Sequence variation at the interface between a minibinder and a zinc ribbon domain-containing protein

The starting design is a 64-residue, three-helix minibinder that rests against its target, a zinc ribbon domain-containing protein, mainly through its first and third helices. All structures and binding effects described here come from computation, not experiment.

Target sequence: MNYTIDEVKNILASKKSQICNLGISHTVLTVIQDLLEYQTPKNPLPNGTHKGFNNYCCPSCKRPLSAMCEDFQMPYCENCGQKINWNMKR

Starting binder sequence: MSAKDQRRIANLLAEIILLLAEGPSKKDLKEIKSDLEEIHDIYKKNGKSKEMIAKIEALMELLN

Backbone model:
Amino acid sequence: MNYTIDEVKNILASKKSQICNLGISHTVLTVIQDLLEYQTPKNPLPNGTHKGFNNYCCPSCKRPLSAMCEDFQMPYCENCGQKINWNMKR
Amino acid sequence: MSAKDQRRIANLLAEIILLLAEGPSKKDLKEIKSDLEEIHDIYKKNGKSKEMIAKIEALMELLN
């Protein structure tokens, strides 16, 4: 079966109590949830303009995103791994 | 990271969650570790997301 990230997030939400009742570490669930949330695309935060180029920050860690021009946009934050939604035009 | 890689990560995470929810046997724990290793390899192949790689490594240690 091919699952989307949103479908997997729903599976985790539905199984969370069951997993906790088995005594599995909460840290395990937290890491799995982090992996899922970081794969969920989020819009970059505007961070002003410099020499005619728009700057952006990661919405999760707030660090600057590496984009030299509009045609080259990193799909993931290099620091925290957050997936970036660059389809926020316009 | 390609759309194929993203879909693979999603399916591996789904398998991990479902195995955890059933009360994992020793065999299931080996499968979970193997799935985490594959996710880890996908992130390392893409050469970015150092924080995410560290989280996956910590998870594999907890299940060791």
């Amino acid at each position: 079966m091919n699952y989307t990230i949103d479908e997997v997030k729903n599976i985790l939400a539905s199984k969370k109590s069951q997993i906790c009742n088995l005594g599995i570490s909460h840290t395990v669930l937290t890491v799995i949830q982090d992996l899922l949330e970081y794969q969920t695309p989020k819009n970059p935060l505007p961070n002003g303009t410099h020499k005619g180029f728009n700057n952006y920050c990661c919405p999760s860690c707030k660090r600057p995103l590496s984009a030299m021009c509009e045609d080259f946009q990193m799909p993931y934050c290099e620091n925290c791994g957050q997936k970036i939604n660059w389809n926020m035009k316009r | 990271m390609s759309a194929k890689d993203q879909r693979r990560i999603a399916n591996l995470l789904a398998e991990i969650i479902l195995l955890l929810a059933e009360g994992p046997s020793k065999k299931d724990l080996k499968e979970i570790k193997s799935d985490l290793e594959e996710i880890h390899d996908i992130y390392k192949k893409n050469g970015k997301s150092k924080e995410m790689i560290a989280k996956i490594e910590a998870l594999m240690e907890l299940l060791n």

Binder Leu13, Ile17, Leu20, Met52 and Leu59 cover a hydrophobic, largely helical surface that includes target Ile19, Val28, Ile32 and Leu35. Around it, binder Gln6, Asn11, Tyr43 and Lys55 make polar contacts. Each round mutates the parent sequence, the best binder so far, and is compared with it. Mutations carry forward only where stated.

Round 1. Tyr43Met with Leu59Asp lowers predicted affinity. In helix 2, methionine trades the hydrogen bond to target Gln39 for contact with target Leu35. In helix 3, aspartate puts a charge where leucine lay against target Val28 and Val31. Either change could be costly.

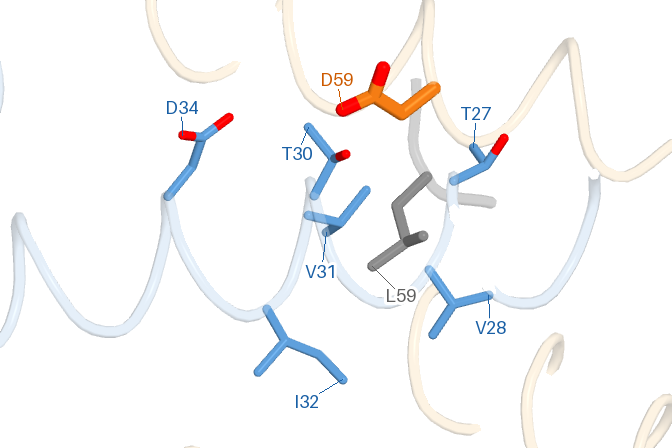
Leu59Asp beside target Thr27, Val28 and Val31, with the old side chain gray, the new one orange and target residues blue. The close-ups each come from a single predicted structure, whose polar contacts are dashed; the description keeps to bonds found in a majority of the models.

Round 2. With Leu20Tyr, computed binding goes down. This helix 1 side chain keeps its contacts with target Ile19 and Ile24 and adds Val28. Lost contact is therefore no explanation, though the larger, rigid ring may fit less comfortably.

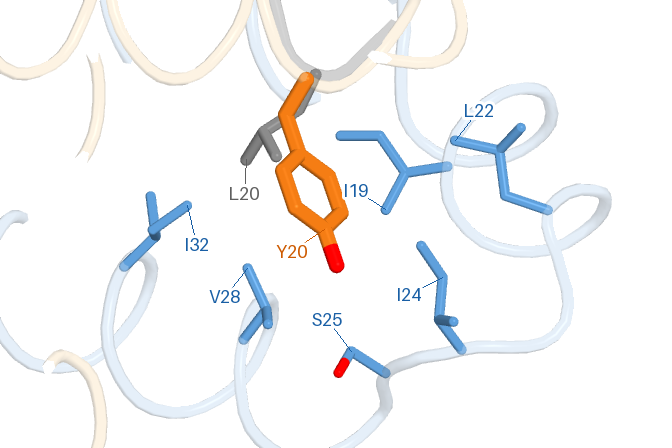
Leu20Tyr among target Ile19, Ile24 and Val28.

Round 3. Leu20Ile and Ala21Gly together decrease predicted affinity sharply. Isoleucine exchanges target Ile24 for Val28, while glycine loses alanine's contact with target Lys15 and its backbone hydrogen bond to target Gln18. Both replacements are also poorer helix formers, which may loosen the end of helix 1.

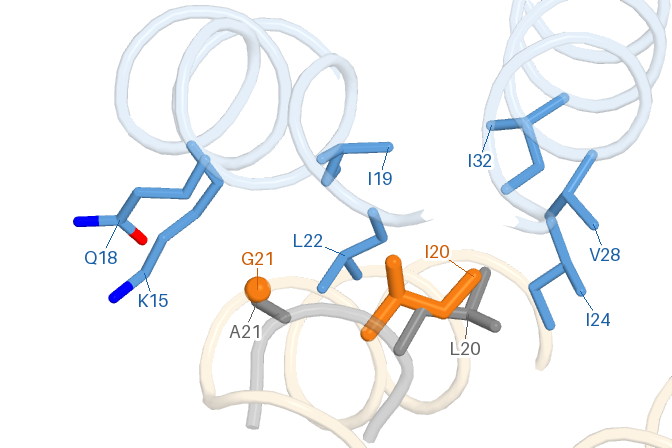
Leu20Ile and Ala21Gly near target Lys15, Gln18, Ile19 and Val28.

Round 4. Predicted affinity is lower for Arg7Tyr with Asn11Met. Both original helix 1 residues lie against target Asn2, and binder Asn11 hydrogen-bonds to the backbone of target Tyr3. Their replacements only graze the target's N-terminus, suggesting a weaker hold on that segment.

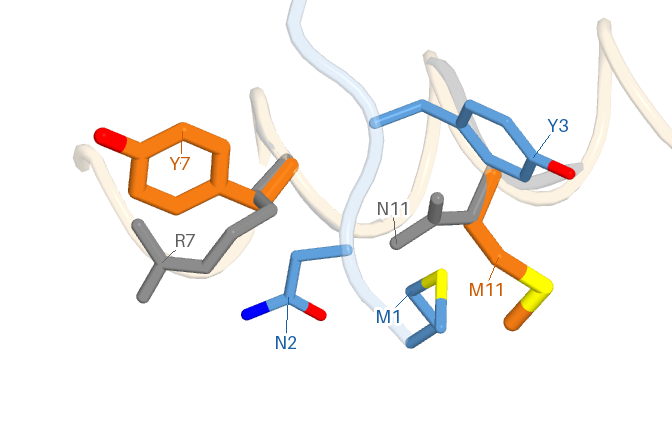
Arg7Tyr and Asn11Met beside target Met1, Asn2 and Tyr3.

Round 5. With Leu18Asp and Leu36Phe, computed binding goes up. On helix 1, position 18 exchanges a nonpolar contact with target Ile11 for a salt bridge to target Lys15. On helix 2, phenylalanine reaches target Val28, where leucine had no consistent partner. Charge pairing, fuller hydrophobic coverage or both may help, and both mutations enter the parent sequence.

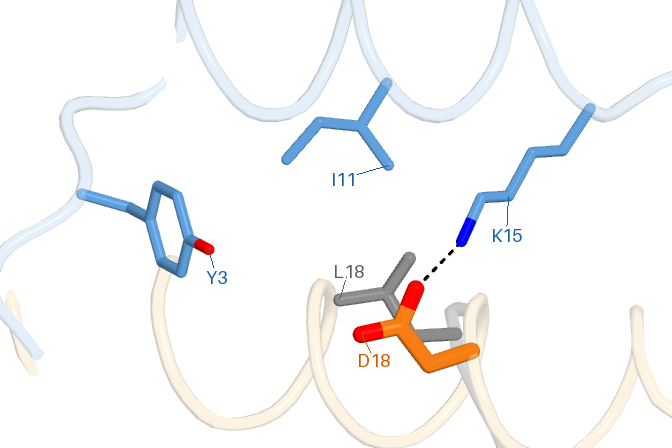
Leu18Asp with target Tyr3, Ile11 and Lys15.

Round 6. Arg7Lys with Lys48Glu leaves predicted affinity essentially unchanged. Lysine preserves arginine's contact with target Asn2. In the binder's loop, Glu48 largely loses contact with target Glu78, perhaps through charge repulsion, but the pair carries no clear net cost.

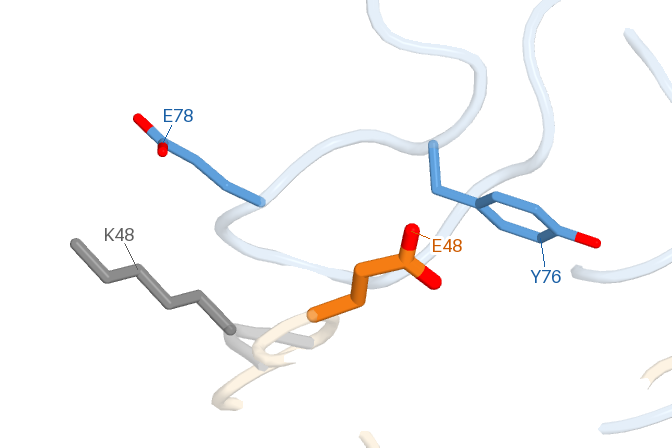
Lys48Glu near target Tyr76 and Glu78.

Round 7. Predicted affinity decreases with Arg7Ser and Asn11Tyr. The short serine scarcely reaches target Asn2. Tyrosine leans on target Met1 and Tyr3 but lacks asparagine's hydrogen bonds to their backbone. As in round 4, such bonding may matter, although position 7 changes in both rounds.

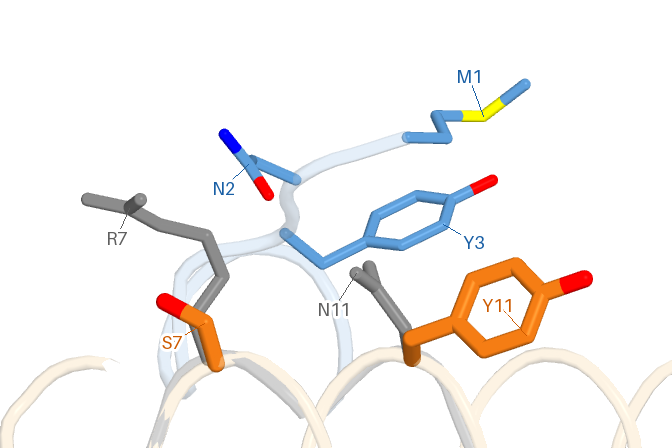
Arg7Ser and Asn11Tyr alongside target Met1, Asn2 and Tyr3.

Round 8. Combining Leu20Phe and Tyr43Lys sends computed binding far down. Phenylalanine adds contacts with target Leu22, Ile24 and Ser25, whereas lysine gives up tyrosine's hydrogen bond to target Gln39 and most of its contact with target Leu35. Binder Glu51 also loses its bonds to target Asn79. Both a bulky ring at position 20 and a charge near the hydrophobic surface are plausible liabilities.

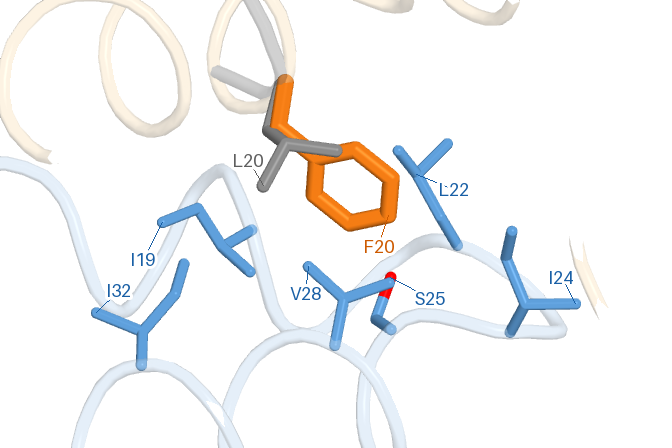
Leu20Phe among target Ile19, Leu22, Ile24, Ser25 and Val28.

Round 9. The variant carrying Phe36Gly and Lys50Arg ranks lower. Glycine removes the contact with target Val28 and may destabilize helix 2. At the start of helix 3, arginine lacks lysine's backbone hydrogen bonds with target Glu78 and Asn79. The two effects cannot be separated.

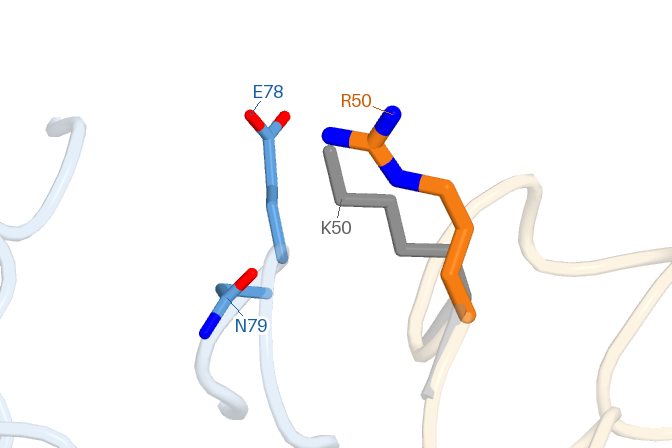
Lys50Arg beside target Glu78 and Asn79.

Round 10. Ala10Thr with Leu62Ile decreases predicted affinity. Position 62, in helix 3, still meets target Thr27. In helix 1, threonine keeps target Tyr3 and Ile5 and adds Val8, but binder Tyr43 loses its hydrogen bond to target Gln39. The branched threonine may shift how the binder sits.

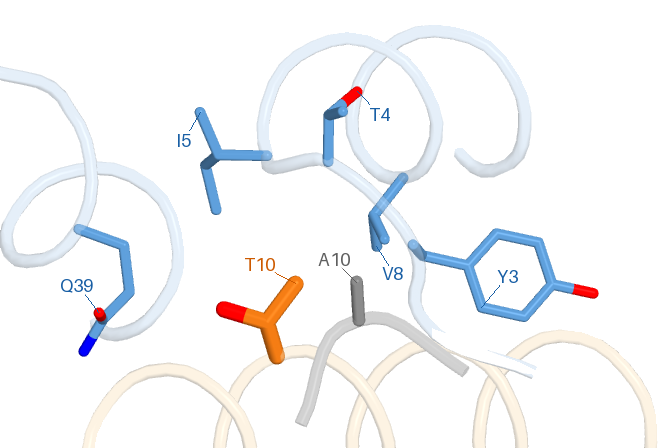
Ala10Thr near target Tyr3, Ile5 and Val8.

Round 11. Gln6Glu increases predicted affinity. Glutamine in this helix 1 position hydrogen-bonds to target Gln39 and Lys83; glutamate instead bonds to target Tyr76 and forms a salt bridge with target Lys83. Since the side chains are similar in size, complementary charge is the likely benefit. The mutation joins the parent sequence.

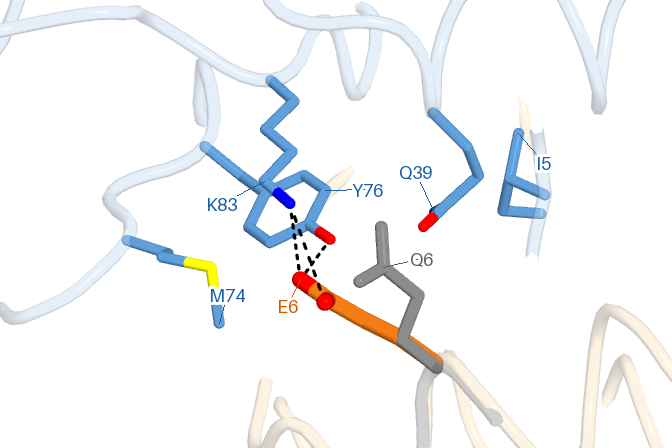
Gln6Glu with target Gln39, Tyr76 and Lys83.

Round 12. Computed binding holds about level with Ala21Asp. Aspartate loses alanine's contact with target Lys15 and only brushes target Gln18. Binder Glu22 gains a backbone hydrogen bond with that glutamine, which may compensate.

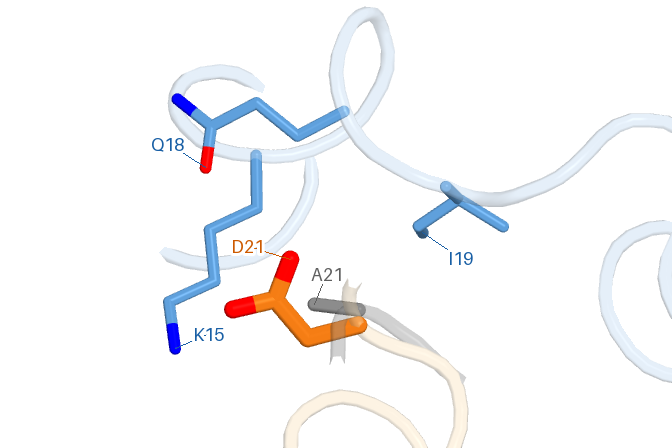
Ala21Asp beside target Lys15, Gln18 and Ile19.

Round 13. For Met52Tyr, predicted affinity is much lower. This helix 3 position still touches target Leu35 and Tyr38 but loses Asp34, with mixed gains and losses elsewhere. The contacts hardly explain so large a drop; flexible methionine may fit a space that a rigid ring cannot.

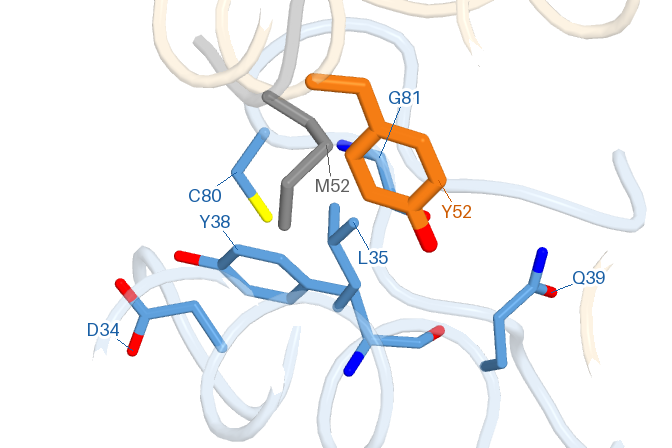
Met52Tyr among target Asp34, Leu35 and Tyr38.

Round 14. With Lys48Met and Ser49Gly, both in the loop before helix 3, the design ranks higher. Position 48 moves from target Glu78 to the ring of target Tyr76, a suitable partner for methionine. Glycine retains serine's backbone hydrogen bond with target Glu78 and may ease the turn. Either could account for the gain, and both pass into the parent sequence.

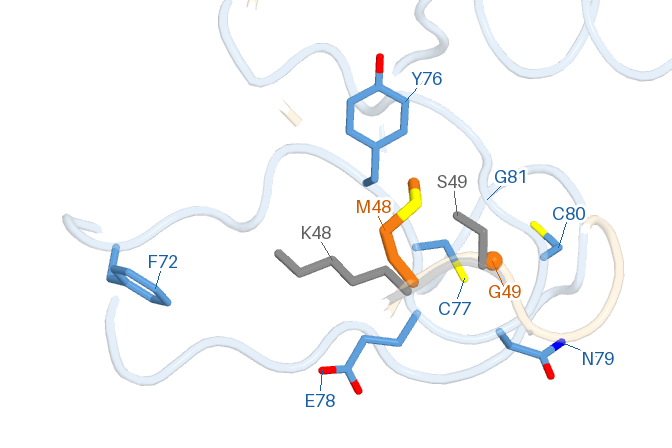
Lys48Met and Ser49Gly near target Tyr76 and Glu78.

Round 15. Leu20Gln with Lys55Arg ranks about the same. Glutamine maintains leucine's contacts with target Ile19 and Val28 and hydrogen-bonds to the backbone of target Ser25, which may offset its polarity. On helix 3, arginine preserves the salt bridge to target Asp34.

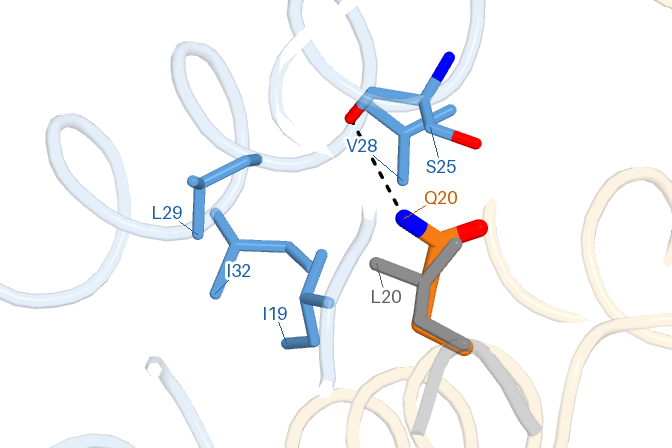
Leu20Gln with target Ile19, Ser25 and Val28.

Round 16. Computed binding goes down with Ala10Ile and Asp18Trp. Isoleucine gains target Tyr3 and Val8 but loses Thr4, while tryptophan lies against target Ile11 and Lys15 without aspartate's salt bridge. The missing charge pair, crowding at position 10, or both may outweigh the added nonpolar contact.

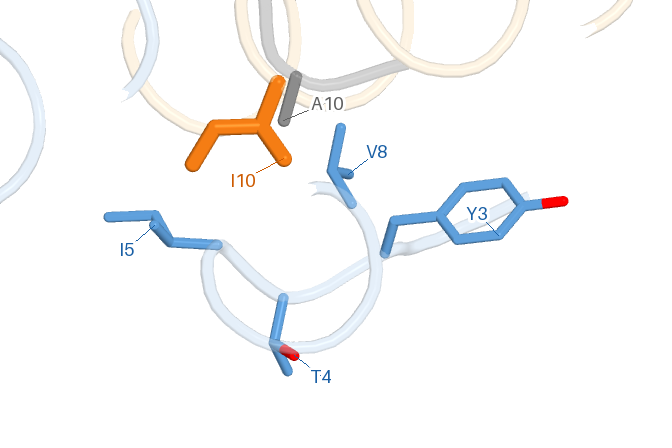
Ala10Ile beside target Tyr3, Thr4, Ile5 and Val8.

Round 17. Gly49Trp lowers predicted affinity. Tryptophan reaches target Tyr76, Cys80 and Gly81, but binder positions 49 and 50 both lose their backbone hydrogen bonds with target Glu78. The large ring probably disturbs the pairing of the two backbones.

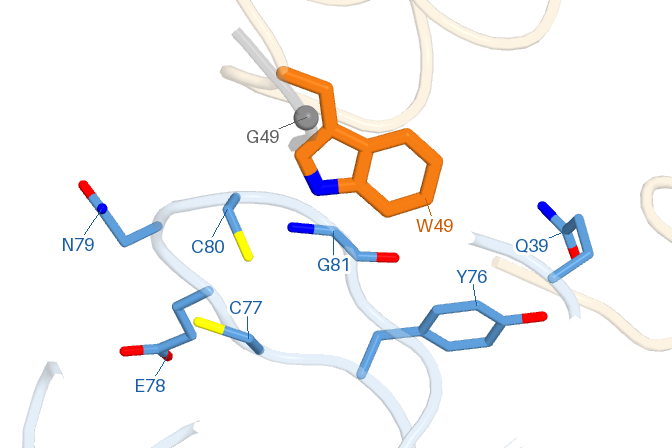
Gly49Trp near target Tyr76, Glu78, Cys80 and Gly81.

The best design overall is that of round 14, which carries Gln6Glu, Leu18Asp, Leu36Phe, Lys48Met and Ser49Gly. Its predicted affinity is far higher than the starting design's, and its interface is modelled with confidence.

Final binder sequence: MSAKDERRIANLLAEIIDLLAEGPSKKDLKEIKSDFEEIHDIYKKNGMGKEMIAKIEALMELLN

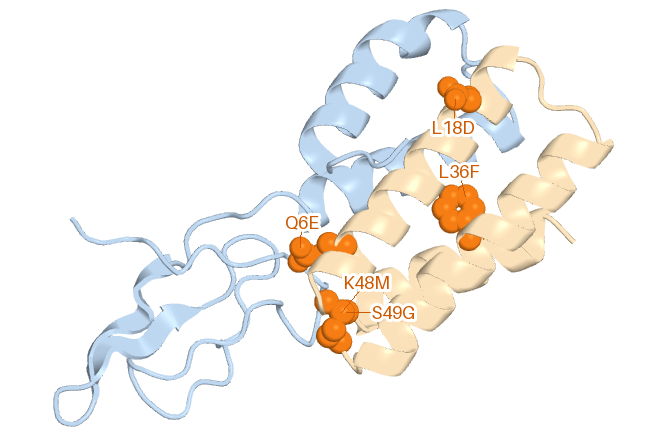
The whole final complex, with the target pale blue, the binder pale orange and side chains that differ from the start as orange spheres.

For this target, the predictions favor a hydrophobic center bordered by matched polar groups. Binder Leu13, Ile17, Phe36, Met52 and Leu59 cover the target helix running through Val28, Ile32 and Leu35, with binder Tyr43 bonding to target Gln39. At the edges, they favor glutamate at binder position 6 facing target Lys83, the only gain traced to a single mutation. Paired mutations lend more tentative support to binder Asp18 facing target Lys15, a basic residue at 55 facing target Asp34, a small Ala10, a hydrogen-bonding Asn11, and a Met48–Gly49 loop beside target Tyr76 and Glu78.

The predictions disfavor aromatic bulk at binder positions 20, 49 and especially 52, even where it adds contacts; leucine or apparently glutamine suits 20, glycine 49 and methionine 52. With less certainty, they also argue against charges at 43 and 59, branching at 10, and glycine at helical positions 21 and 36.